Nanobody swaps against a bacterial calcium-binding protein

The target is a calcium-binding protein from bacteria, possibly a single domain of it.

Target sequence: MIEEATVDAYNDEEQASGFLTMIQDHLPCSFTALVVGEPVQVVGFDFGEPYETIVMAVCRRKGKRYKINVTTLEWPGPPPQGAEWIEAYRAWLRGT

Starting nanobody: EVQLVESGGGLVQAGGSLRLSCVASGIISSMDAMAWYRQPPGNERDWVATIIGSITAYADSVKGRFTVSRDNAKNTLYLQMNSLEPEDTATYYCWDISRKIWGQGTLVTVSS

The two are predicted to dock like this:
Amino acid sequence: MIEEATVDAYNDEEQASGFLTMIQDHLPCSFTALVVGEPVQVVGFDFGEPYETIVMAVCRRKGKRYKINVTTLEWPGPPPQGAEWIEAYRAWLRGT
Amino acid sequence: EVQLVESGGGLVQAGGSLRLSCVASGIISSMDAMAWYRQPPGNERDWVATIIGSITAYADSVKGRFTVSRDNAKNTLYLQMNSLEPEDTATYYCWDISRKIWGQGTLVTVSS
């Protein structure tokens, strides 16, 4: 049981790191997105807190930077290039 | 130390098929976030395919012709390449995304 749980956590971290990397490599920043209807400038992607493996968008609004779960991004028009990687991450979350 | 070794490259006629393998050695628990890249002669290294867990994705130029898969029991990543075209000629590399490790490469030459 303990070994099973440890292996699962290891695999989830490896896979989340994979999605972060593919998102970073395939979505050219910066671009505009909507967060709860508010336009923000997405300037990068990263994990949230240390030891967390949640993929976050690094956003800028009114001169401030903050991180928000990448799955909350909406597009004001056509999706940015590489947005299929965010959809792949959403699909991965639904199956885990 | 983990090493990645590709194999299965060679000369094939257009329309043919090849299956590439990438074997991981050393102390490794899984190959759950892996990709294939290729470098055509005189060009930059281009993304080909990715497998992360059960999610697969492909570059538009290879969709429907290439299939990426993994056998975790053998610590082996595969790329099945069908309907090969001369433009597929390149050195193919596997990449461990989370560990940031490249393989040595295997040459695929597609002749017309």
């Amino acid at each position: 049981m303990i070994e099973e749980a440890t292996v699962d956590a290891y695999n989830d971290e490896e896979q989340a790191s994979g999605f972060l990397t593919m998102i970073q490599d395939h979505l050219p920043c910066s671009f505009t997105a909507l967060v709860v209807g508010e336009p923000v400038q997405v300037v990068g992607f990263d994990f949230g807190e240390p030891y967390e493996t949640i993929v976050m968008a690094v956003c800028r609004r009114k001169g401030k930077r903050y991180k928000i779960n990448v799955t909350t991004l909406e597009w004001p028009g056509p999706p940015p290039q590489g947005a299929e990687w965010i959809e792949a991450y959403r699909a991965w979350l639904r199956g885990t | 130390e983990v090493q990645l070794v590709e194999s299965g490259g060679g000369l094939v006629q257009a329309g043919g098929s090849l299956r590439l393998s990438c074997v991981a050695s050393g102390i490794i628990s899984s190959m759950d976030a892996m990709a294939w890249y290729r470098q055509p002669p005189g060009n930059e290294r281009d993304w080909v395919a990715t497998i992360i867990g059960s999610i697969t994705a492909y570059a538009d130029s290879v969709k429907g012709r290439f299939t990426v898969s993994r056998d975790n029991a053998k610590n082996t990543l595969y790329l099945q390449m069908n309907s090969l075209e001369p433009e597929d000629t390149a050195t193919y590399y596997c990449w461990d995304i989370s560990r940031k490790i490249w393989g040595q490469g295997t040459l695929v030459t597609v002749s017309s």

The structures and binding effects below are all computed predictions, presumably reasonable guesses, and none has been measured.

The first variant combines A33F in CDR1 with I97V in CDR3 (numbering runs sequentially along each chain). In the starting design, our initial baseline, Ala33 rests against the target's Glu14, and Ile97 covers Gly18, Thr21 and Met22 on the same target helix. Predicted binding after these swaps is sharply reduced, and the nanobody can no longer be placed reliably. Crowding at 33 or lost packing at 97 could be responsible, but the pair can't tell us which.

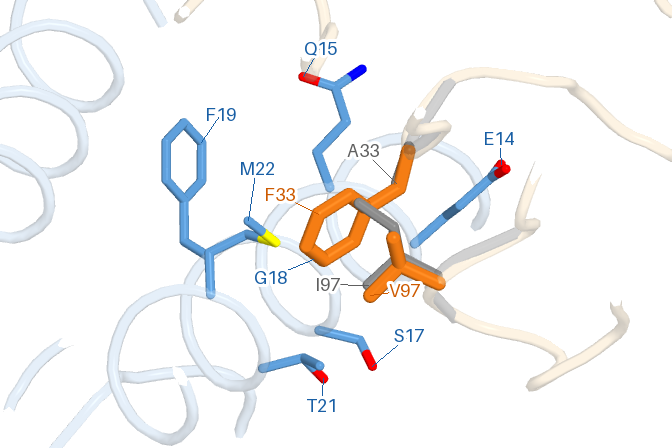
A33F and I97V overlaid on the baseline pose, with old side chains in gray, new ones in orange and target residues, including Glu14, Gly18, Thr21 and Met22, in blue. Dashes in these pictures mark polar contacts in a single prediction; a bond that most other predictions lack is treated as absent in the text.

Next, A33F comes with I28G, which removes a CDR1 side chain that has no consistent contact with the target. The predicted effect is a severe impairment, again without a dependable pose. Both variants so far contain Phe33, which makes the ring the leading suspect.

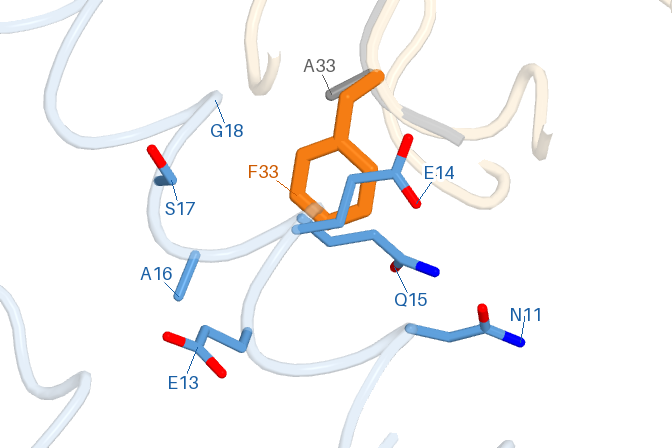
A33F overlaid on the baseline pose, near target Glu14, Gln15 and Gly18.

Also in CDR1, take S30R with D32N. Ser30 hydrogen-bonds to the target's Glu14. Asp32 lies against target Glu14 and Gln15 and hydrogen-bonds to both, the Glu14 bond involving backbone, but it also puts its negative charge near that glutamate. These swaps move predicted binding up, and both go into the baseline.

Arg30 now hydrogen-bonds to target Asn11, while Asn32 packs and hydrogen-bonds with Asn11, Glu14 and Gln15. Elsewhere, the binder's Ile55 picks up target Ala91, and its Ala33 and negatively charged Asp96 ease away from Glu14. An amide keeps aspartate's size and can still hydrogen-bond without the charge, so relief of repulsion is a plausible reason, though the arginine may contribute too.

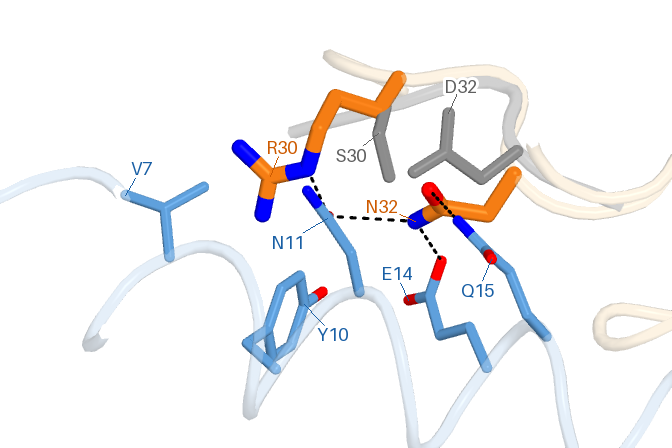
S30R and D32N beside target Asn11, Glu14 and Gln15.

Now A33F goes in alone. In the updated baseline, Ala33 only grazes the target's Glu14 and Gly18. Modelled binding after this swap is greatly reduced, with no trustworthy pose, so phenylalanine is enough to do the damage. A lightly touching alanine can look like an invitation to add bulk, but here it probably marks a gap too narrow for a ring.

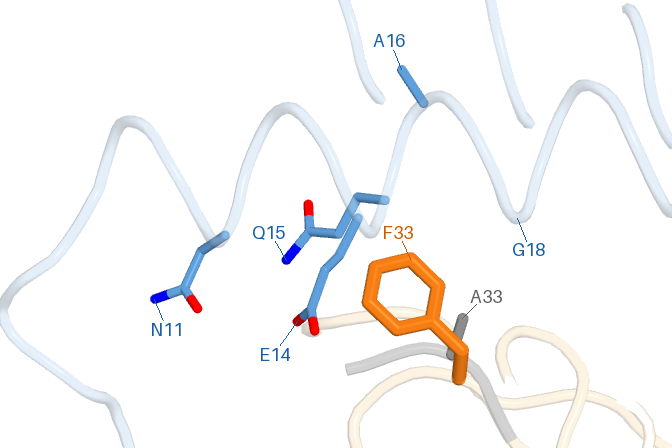
A33F with target Asn11, Glu14, Gln15 and Gly18.

Another variant puts in two tyrosines, A33Y and R99Y. Ala33 brushes the target helix, and Arg99 in CDR3 forms a salt bridge with target Glu14. The computed result is a major impairment, and no clear binding arrangement emerges. A ring at 33 and the loss of a positive partner for Glu14 are both credible causes.

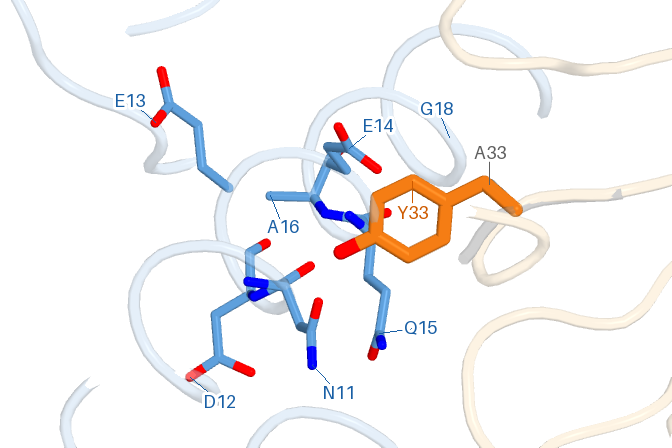
A33Y superimposed on the baseline pose, near target Glu14, Gln15 and Gly18.

R30S with I52V restores the original serine and shortens a CDR2 side chain. Arg30 has its hydrogen bond to target Asn11, and Ile52 sits against target Gln15, Gly18 and Phe19. Expected binding goes far down against the baseline, and the placement becomes uncertain. Since the starting design docks with Ser30, I would suspect the valine first.

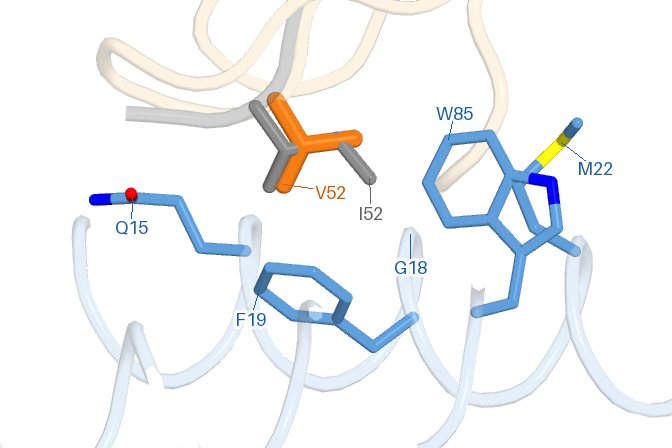
I52V facing target Gln15, Gly18 and Phe19.

A33Y by itself replaces the methyl group that skims target Glu14 and Gly18 with a phenol-bearing side chain. Predicted binding afterwards is drastically reduced, leaving no reliable contacts to inspect. Tyrosine thus behaves like phenylalanine even with the binder's Arg99 intact. Its hydroxyl offers no rescue, which suggests the trouble is size.

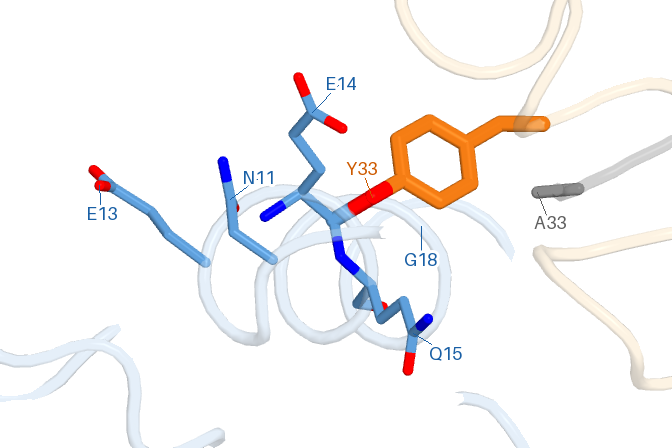
A33Y with target Asn11, Glu14, Gln15 and Gly18.

In CDR2, G53N is paired with I55S. Gly53 is just within reach of target Gln15, while Ile55 nestles against target Phe19, Ala91 and Trp92. The prediction is a heavy impairment, with no settled pose. Serine is probably a poor substitute for isoleucine on that largely aromatic patch, and the loop may also need glycine's backbone freedom. The two effects aren't separated here.

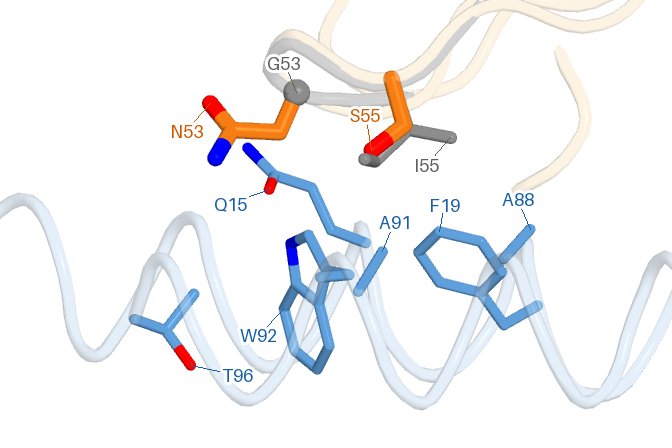
G53N and I55S overlaid on the baseline pose, with target Gln15, Phe19, Ala91 and Trp92.

G53L and S98H enlarge two residues that make only glancing contact, Gly53 with target Gln15 and CDR3's Ser98 with target Glu14 and Ser17. Computed binding falls far below the baseline. Without a credible pose the contacts can't explain it, although both variants that replace Gly53 fare badly, consistent with a need for glycine there.

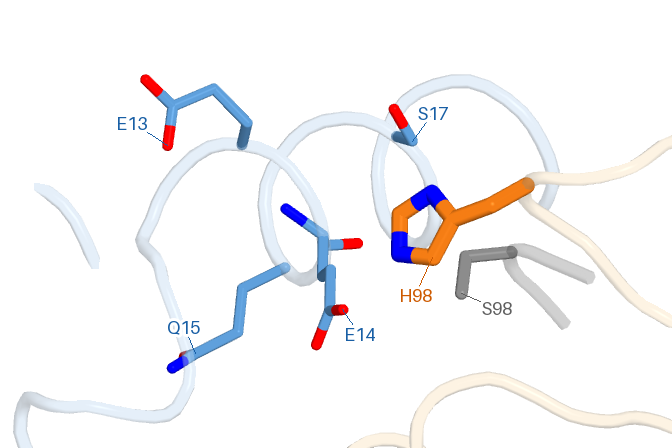
S98H near target Glu13, Glu14, Gln15 and Ser17.

A57L lengthens a CDR2 alanine that leans on the target's Trp85. Predicted binding after the swap is improved, and Leu57 joins Arg30 and Asn32 in the baseline. The leucine keeps the Trp85 contact and reaches target Glu84 and Ala88 as well, while the binder's Thr50 loses touch with target Met22. This alanine apparently does have room beside it, and a branched aliphatic chain can use that room to cover more of the helix.

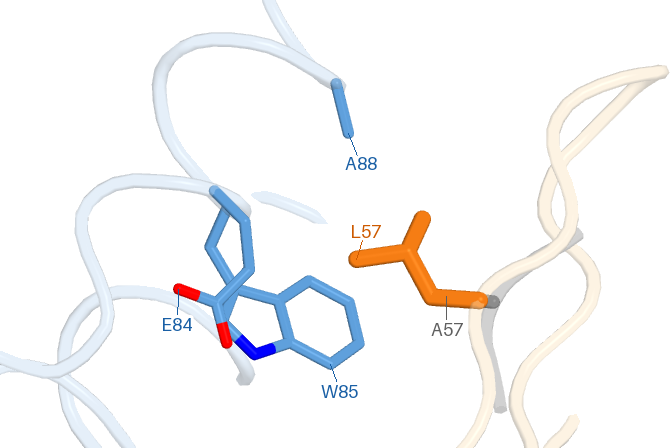
A57L against target Glu84, Trp85 and Ala88.

On that background come A33F and I52V together. Ala33 still just reaches target Glu14 and Gly18, and Ile52 still lies across target Gln15, Gly18 and Phe19. The modelled effect is a large impairment, with the docking unresolved. Both swaps have appeared in poor variants already, and the extra packing from Leu57 evidently doesn't compensate for the pair.

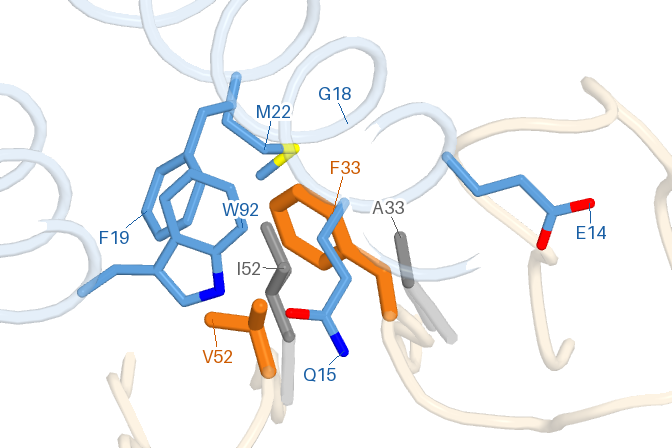
A33F and I52V with target Glu14, Gln15, Gly18 and Phe19.

I52Y with L57F turns two aliphatic CDR2 residues aromatic. Ile52 contacts target Gln15, Gly18 and Phe19, and Leu57 contacts target Glu84, Trp85 and Ala88. Predicted binding drops steeply from the baseline, and no convincing complex forms. Having aromatic residues on the target doesn't guarantee room for a rigid ring opposite them, and at least one of these probably fits badly.

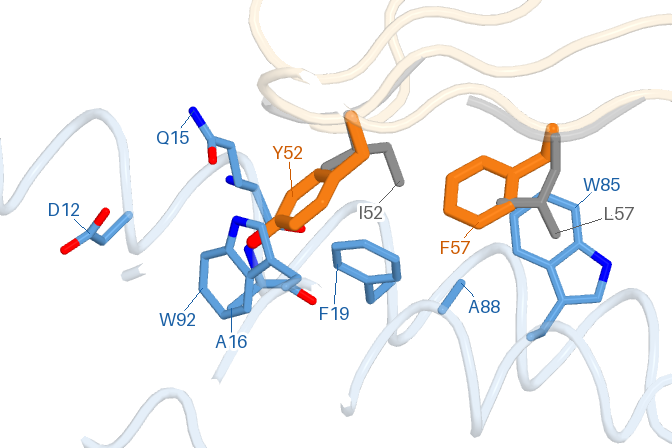
I52Y and L57F superimposed on the baseline pose, with target Gln15, Phe19, Trp85 and Ala88.

I97R puts a charge in CDR3, where isoleucine covers the target's Gly18, Thr21 and Met22. Expected binding after this swap is much reduced, with no well-defined pose. That stretch of helix is uncharged and fairly nonpolar, so arginine would likely give up a snug hydrophobic fit and bury a charge with no partner.

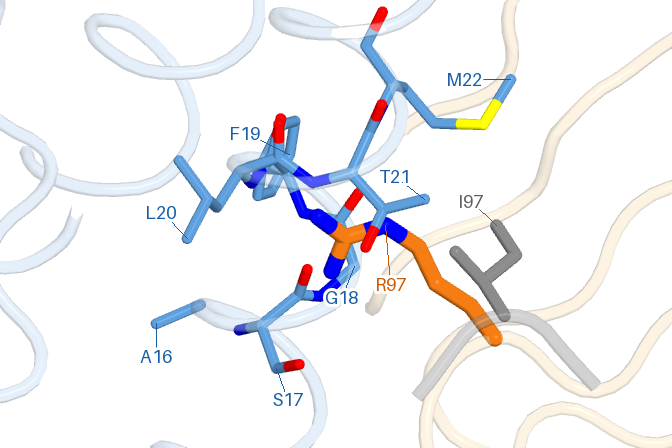
I97R overlaid on the baseline pose, near target Gly18, Thr21 and Met22.

R30S appears again, now with I55T. In the current baseline Arg30 only brushes target Asn11 and Glu14, whereas Ile55 packs against target Phe19, Ala88, Ala91 and Trp92. The predicted outcome is a strong impairment.

This time there is a pose to read. Thr55 keeps only Phe19 from the target's hydrophobic patch. Ser30 regains its hydrogen bond to target Glu14, but the binder's Asp96 is again close to that glutamate, and its Asn32 loses the hydrogen bond to target Gln15. Thinner packing and renewed repulsion could both matter, so neither swap takes sole blame.

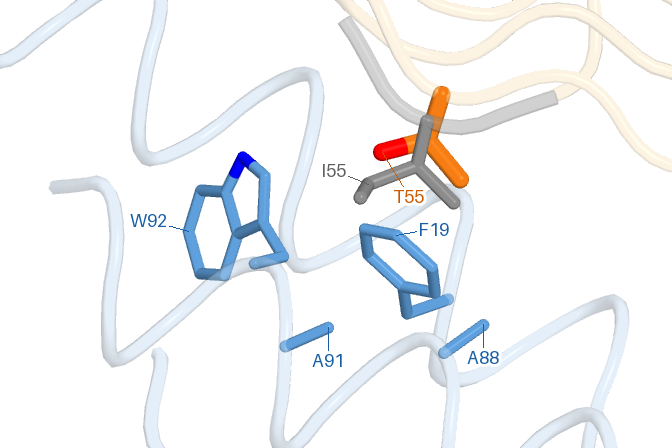
I55T with target Phe19, Ala88, Ala91 and Trp92.

A33F is then tried alone on the Leu57 baseline, where Ala33 remains in faint contact with target Glu14 and Gly18. Computed binding is far down, and the nanobody has no reliable placement. Getting the same answer on different backgrounds strengthens the case for a lack of space.

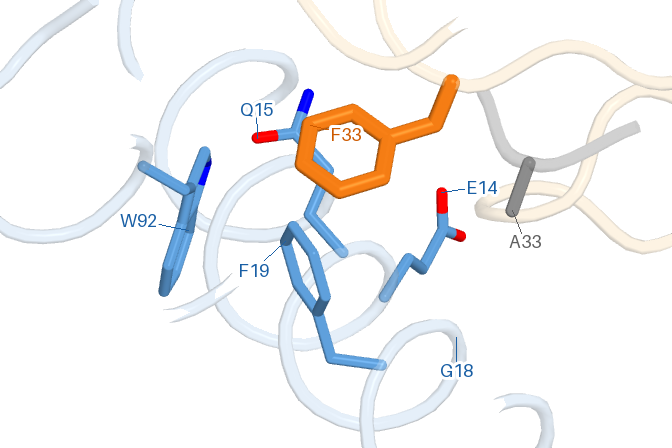
A33F near target Glu14, Gln15, Gly18 and Phe19.

S98I replaces a CDR3 serine that by now rests against target Glu14. Predicted binding is essentially unchanged, so the baseline keeps serine. Ile98 touches target Ser17 as well as Glu14, and the binder's Arg30 settles against target Asn11, but its Lys100 loses a hydrogen bond to target Thr21. The gains and the loss may cancel, or all may be minor.

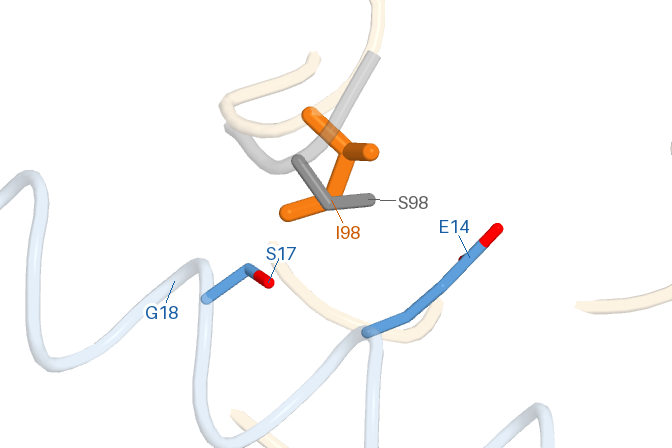
S98I beside target Glu14, Ser17 and Gly18.

I52V alone takes a single carbon from the side chain lying over target Gln15, Gly18 and Phe19. The modelled result is a severe impairment, with no dependable pose. Because the target's glycine has no side chain, it likely leaves a hollow that isoleucine fills and valine cannot. The earlier tyrosine variant would also fit a closely sized site, though it carries a second swap.

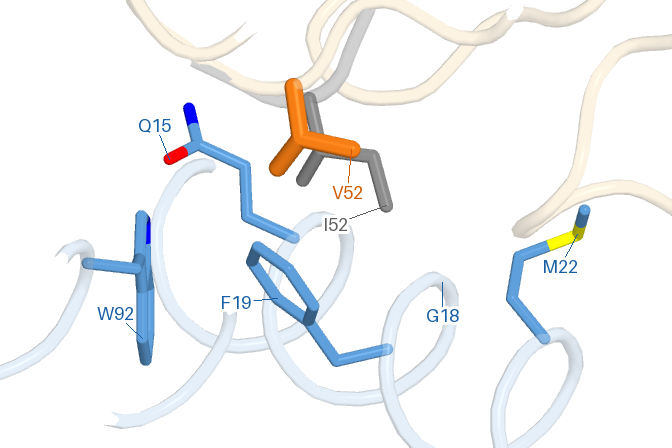
I52V superimposed on the baseline pose, with target Gln15, Gly18, Phe19 and Met22.

L57S comes with K100R. Leu57 spans target Glu84, Trp85 and Ala88, and Lys100 in CDR3 hydrogen-bonds to target Thr21. Expected binding lands far below the baseline, and the binding mode is unclear. Arginine preserves lysine's charge, so losing the leucine's hydrophobic surface seems the likelier cause, but that swap isn't tested alone.

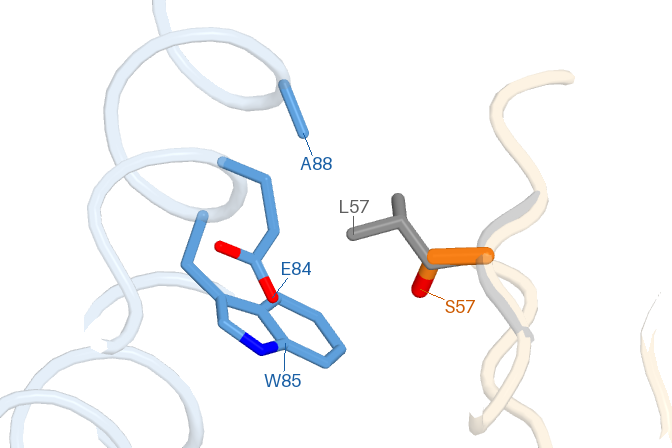
L57S overlaid on the baseline pose, with target Glu84, Trp85 and Ala88.

I28G with T50A trims two side chains. Ile28 in CDR1 has no lasting target contact, and Thr50 in CDR2 touches target Trp85. Predicted binding after these swaps is improved, and both are kept. Gly28 makes no steady contact either, Ala50 still meets Trp85, and the binder's Lys100 loses its hydrogen bond to target Thr21, so the contacts don't explain the gain. Removing a hydroxyl beside the tryptophan or letting CDR1 relax might help, but those are guesses.

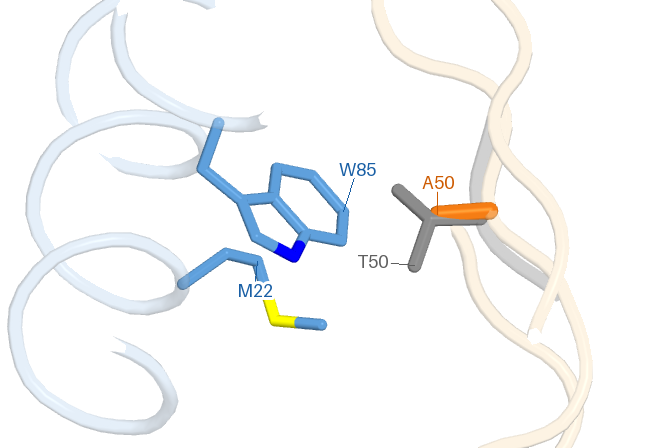
T50A with target Met22 and Trp85.

The best design overall therefore carries I28G, S30R, D32N, T50A and A57L. It is predicted to bind far better than the starting nanobody, with a confidently modelled interface.

Final nanobody: EVQLVESGGGLVQAGGSLRLSCVASGIGSRMNAMAWYRQPPGNERDWVAAIIGSITLYADSVKGRFTVSRDNAKNTLYLQMNSLEPEDTATYYCWDISRKIWGQGTLVTVSS

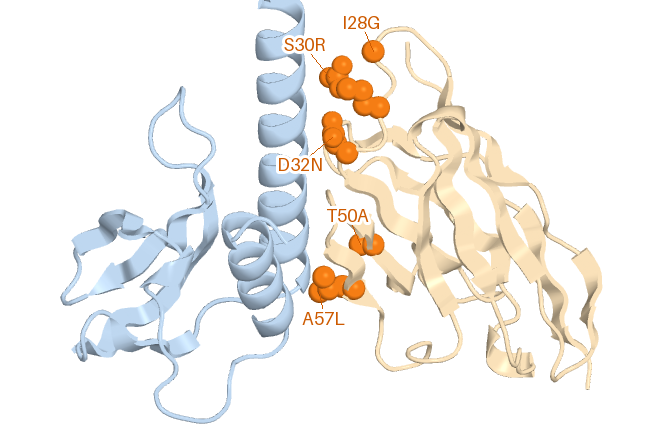
The whole final complex, with the target in pale blue, the binder in pale orange and side chains that differ from the start as orange spheres.

What the predictions favor on this target is closely fitted hydrophobic packing beside a polar edge. At that edge, the target's Glu14 suits neutral or positive partners. In the final model the binder's Arg30 and Arg99 both form salt bridges to it and Ser98 rests against it, while Asn32 hydrogen-bonds to target Asn11, Glu14 and Gln15.

For the packing, the predictions favor medium-sized aliphatic side chains on the binder: Ile52 over target Gly18 and Phe19, Ile55 on Phe19, Ala88, Ala91 and Trp92, Leu57 on Glu84, Trp85 and Ala88, and Ile97 on Gly18, Thr21 and Met22. Alanine is enough at binder position 50. The binder's Trp47, in the framework, covers target Met22, His26 and Trp85, and its Trp95 covers Thr21 and Met22, though neither tryptophan is varied here.

The clearest things to avoid on the binder, each predicted to be very costly alone, are phenylalanine or tyrosine at 33, valine at 52 and arginine at 97. Paired swaps also argue, less firmly, against small polar residues at 55 or 57, rings at 52 or 57, an acid at 32 and replacing Gly53.